The starting design is a 121-residue nanobody that lies across the strands of its target, a DUF995 domain-containing protein from Pseudomonadota. Every structure and outcome here is computed rather than measured.

Target: MVVLAQERVLPAGLEAQTARIVQILQQQAERYSAIGDAPKISIDELRFACVTDPSNQQAGYEGIWRNRRGDRCGSLTFNSDGSFYAEYDLFCPHPRDERWFVEMITAWGAGEKVHSEAKLIPRM

Starting design: EVQLVESGGGVVQPGGSLRLSCAASGFLLSSYLTSWVRQAPGKGPEWVSYIRSVRGYIRYADSVKGRFTISRDNSKNTLYLQMNSLRPEDTALYYCAKPGDFFFGDLEGLSSQGTLVTVSS

Predicted starting complex, target first:
């Protein structure tokens, strides 16, 4: 488990939860990619900003991963109520079922509870 | 508190159009995968469309491709479903949803009232 953040400061109080979410995303990315092809999903590459819902003024945090072209390739959002949602791009063939392409890995939950799902699309 | 409130349903003739709205509060739509799900009388829920947080990627169920368009207005924190060329089989209660609904495997995250679309000839 990551004990010390590198050059980036995570939102206060969210360090351990972020590490757990990233670990689960990484495990699922490895499960749904060909051996050696999974992206490295890194806490150090995640950039957080405080965000506010304009309709009710509640605050949370939005973390963004970007690829080498600068495009968003993933996100991890923390809501003010303690819930979170993450997604991370794969866009690769399913390694065990030729009928499917894997679009992304998602993770969501609250507190210590983390759920994850790969989103599949039909291959043609 | 996270809330999703659907509106815009009604009764239309086959071939007609409706635009559904889903007003979100307690979170930013742009930060979540958000989706439309429908449930016809006596049937289980059917996924219709989603729009992703990352770059706004969009997917449709085969049954609605070419007829329905999902969109998002971030300034209003509102998700839309434009439904054209409506058919009687599109008759259903329409819900918007965000992640959490997939985990429970039921309509608990869809326990909002939804908005009813009836296509009758």

Numbering is sequential along each chain, with no antibody scheme. The binder's R52 and R55 reach acidic target residues, including D89, while its Y32, L33 and P99 gather around target Y85. All replacements are in the binder.

## Mutant 1

Q: Take L to I at position 28 and S to R at position 30. L28 rests against target V51, D53 and P54, while S30 grazes target E62. Is the prediction stronger binding, weaker binding or no change?

A: Stronger binding, and this becomes the working design. I28 lies against target V51, T52 and D53. R30 forms a salt bridge with target E62, which may outweigh repulsion from nearby target R72, though either replacement could supply the gain.

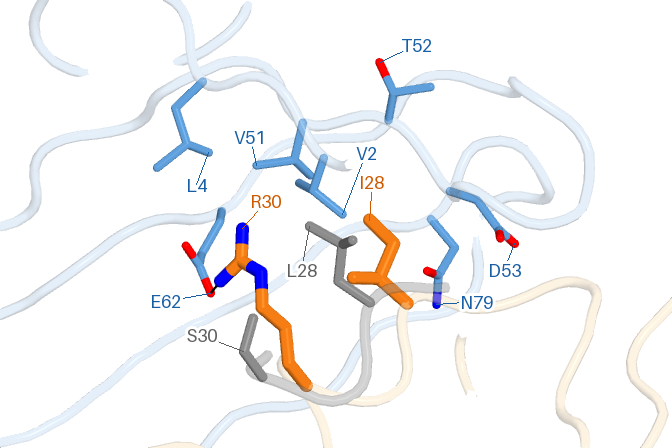
L to I at position 28 and S to R at position 30 (old side chains gray, new orange), with target V51, D53 and E62 (blue). The close-ups each come from a single predicted structure, whose polar contacts are dashed; only those that persist from model to model count as bonds in the text.

## Mutant 2

Q: Consider L to I at position 33, R to K at position 55 and R to T at position 59. L33 touches target Y85 and M104, R55 engages target D89 and the R72 backbone, and R59 meets target I121. Would you predict an improvement?

A: No, a large step backward, with no reliable pose. Lysine keeps the charge but may not reproduce arginine's hydrogen bonding; the other replacements could matter too.

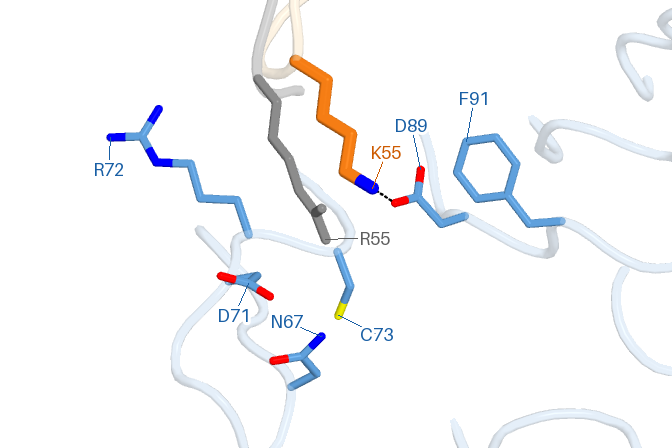
R to K at position 55, with target R72 and D89.

## Mutant 3

Q: Try Y to M at position 32 and Y to L at position 50. Y32 hydrogen-bonds to target N79 and touches Y85; Y50 hydrogen-bonds to target E103. Is the predicted effect on affinity enhancing, neutral or detrimental?

A: Detrimental. M32 still touches target Y85, but L50 finds no lasting partner. Losing both hydroxyls probably outweighs new contacts from binder V2 and F27 to target D81 and N79.

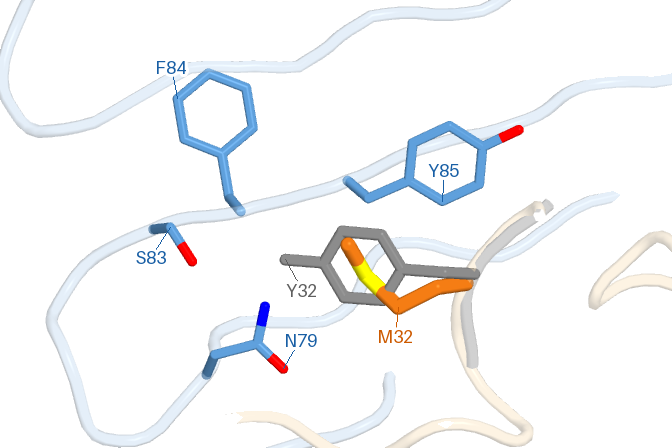
Y to M at position 32, with target N79 and Y85.

## Mutant 4

Q: Revisit those partners of target N79 and E103, with Y to F at position 32 and Y to A at position 50. Would adopting this mutant improve the working design?

A: No, a large predicted setback, without a dependable pose. Both hydroxyls are missing again, and tiny alanine may also leave a gap.

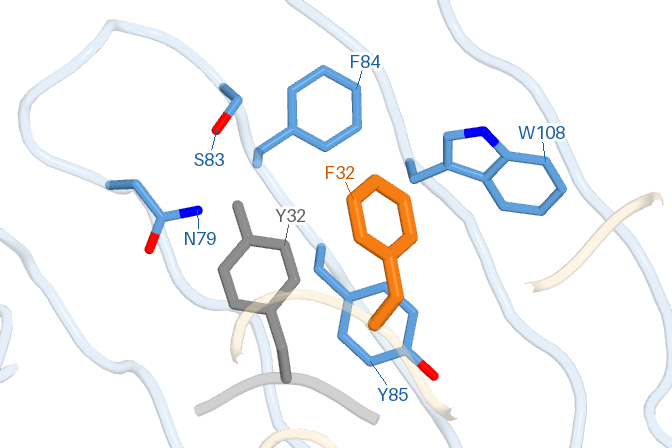
Y to F at position 32, with target N79 and Y85.

## Mutant 5

Q: Make R to A at position 59 and F to S at position 103, where the old residues lean on target I121 and W108, respectively. Is recognition compromised?

A: Yes, predicted recognition suffers greatly. A59 loses steady contact, S103 only brushes target W108 and E117, and binder R52 moves its packing from target E87 to E103. The smaller side chains probably bury too little surface.

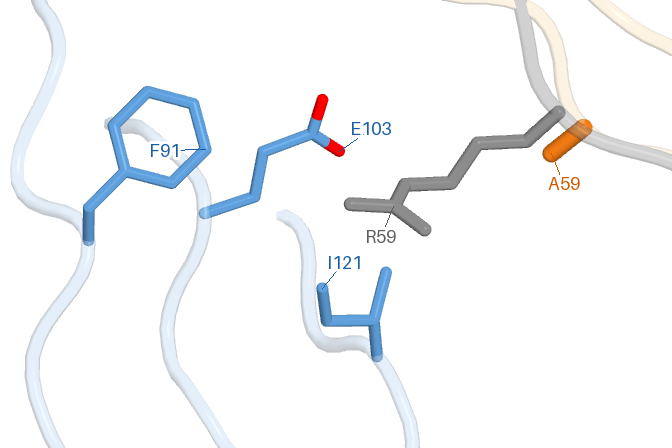
R to A at position 59, with target E103 and I121.

## Mutant 6

Q: Take I to S at position 28 and Y to M at position 57. I28 covers target V51, T52 and D53; Y57 meets target F91. Stronger binder, weaker binder or no change?

A: A weaker binder is predicted. M57 still reaches target F91, but S28 disengages, and binder N77 leaves target P54. Serine may be too small and polar to substitute for isoleucine.

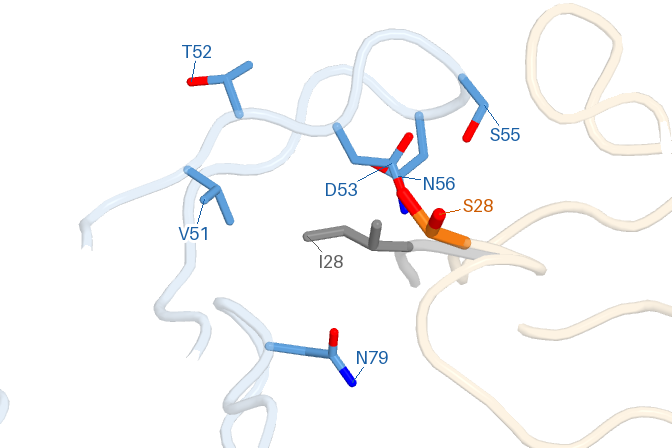
I to S at position 28, with target V51, T52 and D53.

## Mutant 7

Q: Consider G to H at position 26, D to N at position 106 and E to S at position 108. Only G26 has a steady contact, a backbone hydrogen bond to target D53. Would you expect an improvement?

A: Yes, a predicted improvement, and all three carry forward. The H26 backbone bonds to target N79, while N106 and S108 remain unengaged. Binder Y32 and S53 lose hydrogen bonds to target N79 and R72. The contacts do not explain the gain, though shedding negative charge may suit this acidic surface.

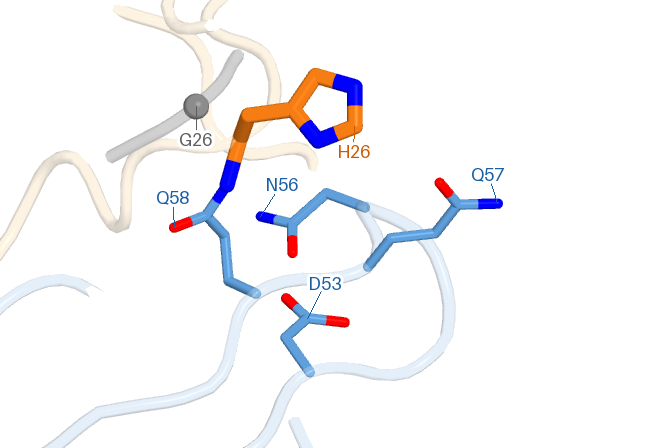
G to H at position 26, with target D53 and N56.

## Mutant 8

Q: Try R to S at position 52 and G to D at position 56. R52 forms salt bridges with target E87, D89 and E103; G56 has no steady partner. Enhancing, neutral or detrimental for predicted affinity?

A: Enhancing, and both join the working design. S52 only skims target E87, and D56 makes no lasting contact. The pose shifts, letting binder S31 hydrogen-bond to target T77 and N79 instead of E62. Removing a bulky arginine may allow a fit worth more than its salt bridges.

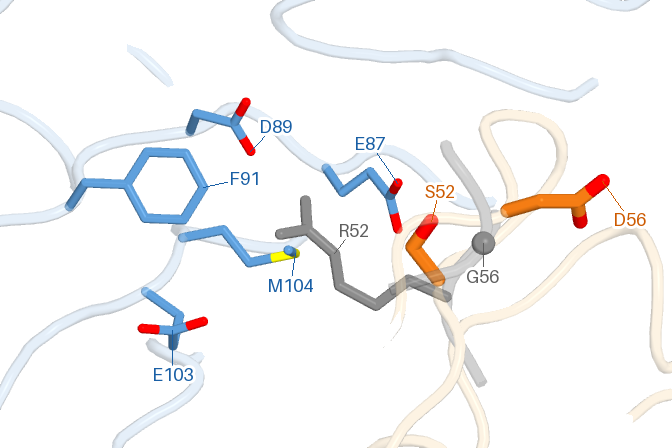
R to S at position 52 and G to D at position 56, with target E87, D89 and E103.

## Mutant 9

Q: Make L to M at position 33 and S to G at position 108. L33 nestles among target Y85, M104 and K119; S108 has no steady contact. Would this swap improve our design?

A: No, a large predicted setback. M33 keeps the same neighbours, but binder S31 and S35 lose hydrogen bonds to target T77 and K119. Methionine's shape or glycine's flexibility may disturb the fit.

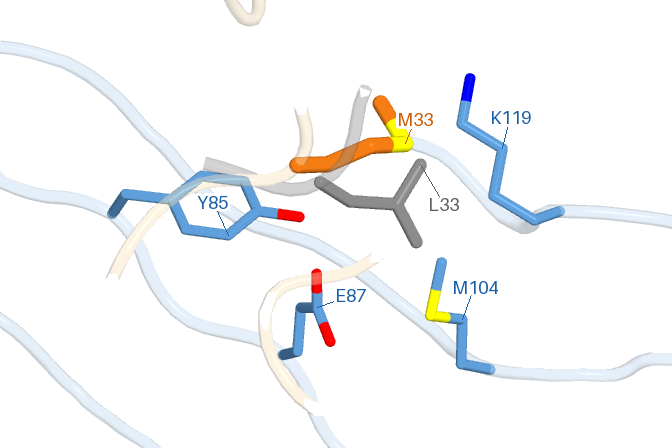
L to M at position 33, with target Y85, M104 and K119.

## Mutant 10

Q: Combine R to S at position 30, S to D at position 31 and L to M at position 33. R30 pairs with target E62, S31 bonds to target T77 and N79, and L33 sits against target Y85. Does recognition suffer?

A: Yes, severely in the prediction, which yields no trustworthy pose. Removing a positive charge and adding a negative one near target E62 probably contributes.

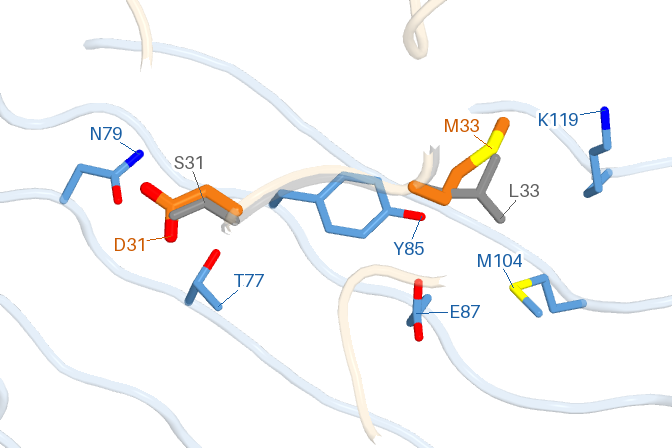
L to M at position 33 and S to D at position 31, laid onto the earlier pose, with target T77, N79 and Y85.

## Mutant 11

Q: Take R to K at position 55 and G to K at position 100. R55 now bridges target E87 and D89 and hydrogen-bonds to R72; the G100 backbone bonds to target E117. Stronger, weaker or unchanged?

A: Predicted binding is much weaker. In a shifted pose, K55 keeps only the target D89 bridge, and K100 grazes target W108. Lysine seemingly cannot sustain arginine's network, and position 100 may lack room.

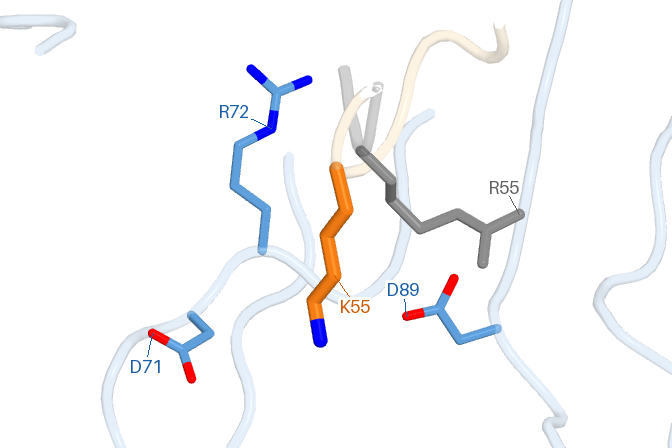
R to K at position 55, the old binder laid onto the new pose, with target R72 and D89.

## Mutant 12

Q: Consider V to N at position 54 and F to S at position 104. V54 touches target E62 and T77; F104 lies against target W100 and L120. Would you call this an improvement?

A: No, a large predicted step backward. The binder shifts, N54 meets target R72, and S104 holds no steady contact. Losing hydrophobic packing is a likely cause.

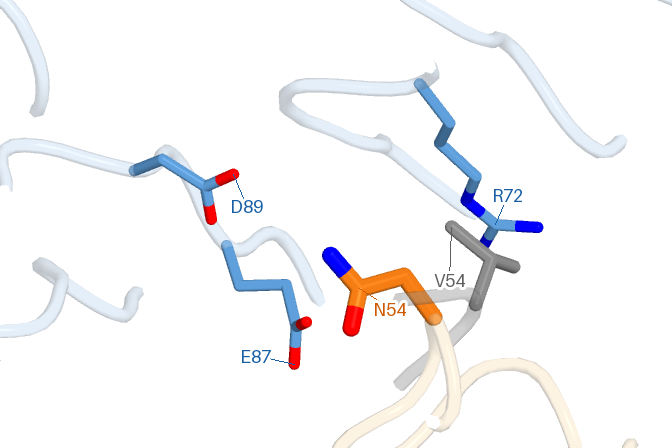
V to N at position 54, the old binder laid onto the new pose, with target R72 and E87.

## Mutant 13

Q: Try L to E at position 33, Y to E at position 50 and R to Y at position 55. L33 and Y50 share target M104 and K119, Y50 bonds to target E103, and R55 bridges target E87 and D89. Enhancing, neutral or detrimental?

A: Highly detrimental to predicted affinity, with no convincing pose. Adding two acids while removing an arginine probably repels the target's acidic cluster.

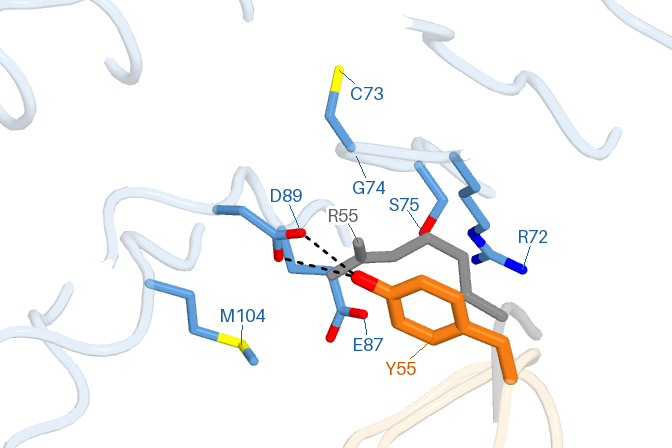
R to Y at position 55, with target E87 and D89.

## Mutant 14

Q: Make Y to F at position 32, R to G at position 55 and F to Y at position 104. Y32 now bonds to target N79 and S83, R55 bridges target E87 and D89, and F104 touches target W100 and L120. Would switching help?

A: No, a major predicted setback, and the pose is uncertain. Stripping away the Y32 hydroxyl and the R55 side chain plausibly removes important polar anchors.

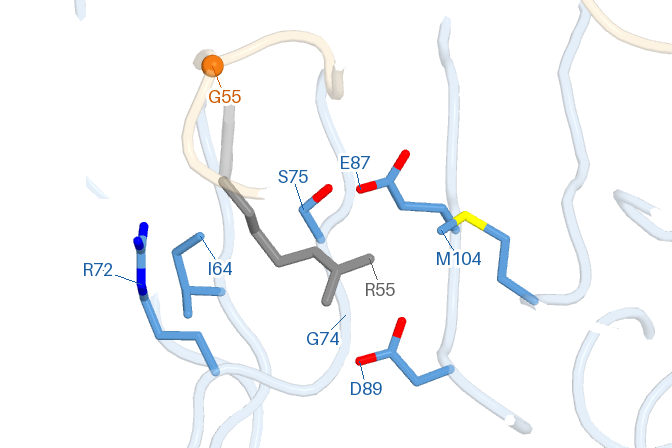
R to G at position 55, laid onto the earlier pose, with target E87 and D89.

## Mutant 15

Q: Take R to F at position 59 and F to Y at position 104. R59 now pairs with target E103, and F104 rests on target W100 and L120. Is recognition compromised?

A: Yes, modelled recognition falls sharply. The pose moves, F59 touches target I121, and Y104 disengages. The lost salt bridge and a hydroxyl facing a hydrophobic patch may both cost.

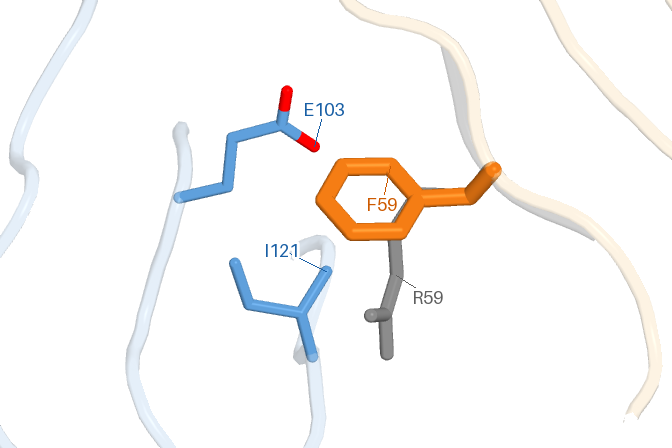
R to F at position 59, the old binder laid onto the new pose, with target E103 and I121.

## Mutant 16

Q: Try Y to I at position 50 and R to K at position 55. Y50 engages target E103, M104 and K119; R55 holds target R72, E87 and D89. Stronger binder, weaker binder or no change?

A: A far weaker binder is predicted, without a credible pose. Every mutant carrying K55 fares badly, suggesting that charge alone is insufficient, although none isolates that replacement.

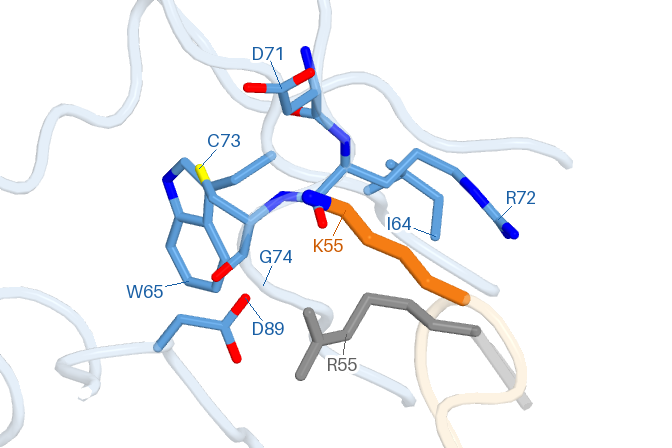
R to K at position 55, laid onto the earlier pose, with target R72 and D89.

## Mutant 17

Q: Consider S to D at position 31 and L to P at position 33. S31 bonds to target T77 and N79; L33 contacts target Y85, M104 and K119. Would you predict an improvement?

A: No, a large step backward, with no reliable placement. Proline may distort the binder's backbone, and aspartate brings negative charge toward an acidic face.

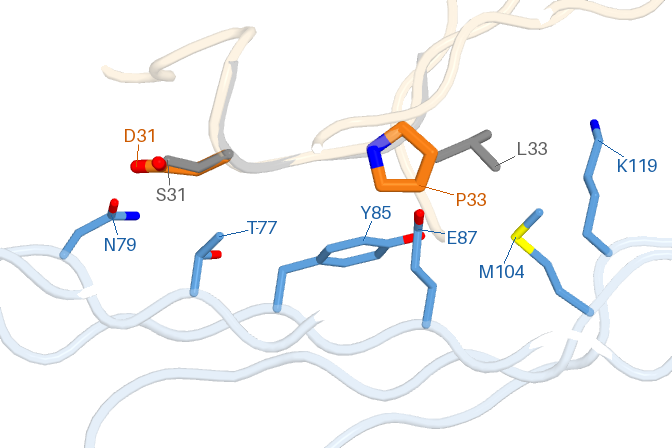
L to P at position 33 and S to D at position 31, laid onto the earlier pose, with target N79, Y85 and M104.

## What the target wants

The best design is mutant 8, which also carries the replacements of mutants 1 and 7. It is predicted to bind far better than the start, with a confidently modelled interface.

Final design: EVQLVESGGGVVQPGGSLRLSCAASHFILRSYLTSWVRQAPGKGPEWVSYISSVRDYIRYADSVKGRFTISRDNSKNTLYLQMNSLRPEDTALYYCAKPGDFFFGNLSGLSSQGTLVTVSS

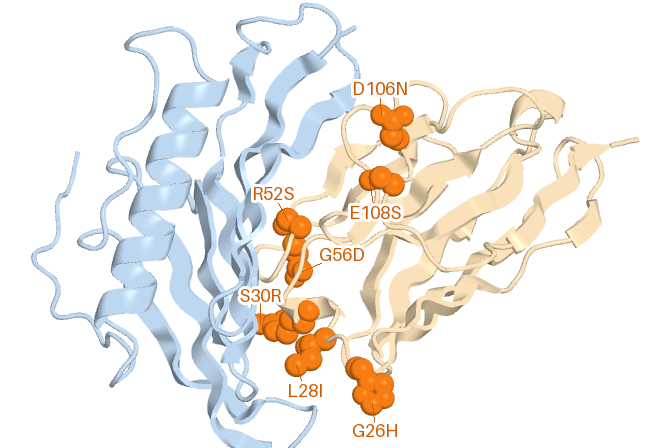
The final complex, with the target pale blue, the binder pale orange and side chains that differ from the start as orange spheres.

Because replacements always come in groups, the lessons for single positions are inferences. The predictions favor well-placed arginines: binder R30 at target E62, R55 at target E87 and D89, and R59 at target E103. Yet a small serine at binder position 52, together with D56, is preferred over another arginine.

They also favor hydrogen bonds from binder S31 and Y32 around target N79, and from binder Y50 to target E103. Hydrophobic side chains suit binder positions 28, 33, 54, 103 and 104, notably leucine against target Y85 and M104, and phenylalanine against target W100 and L120.

The predictions argue against acids at binder positions 31, 33 and 50, removing the hydroxyls of Y32 and Y50, and shrinking the hydrophobic contacts. Even conservative replacements of binder L33, R55 and F104 appear only in mutants predicted to bind far worse.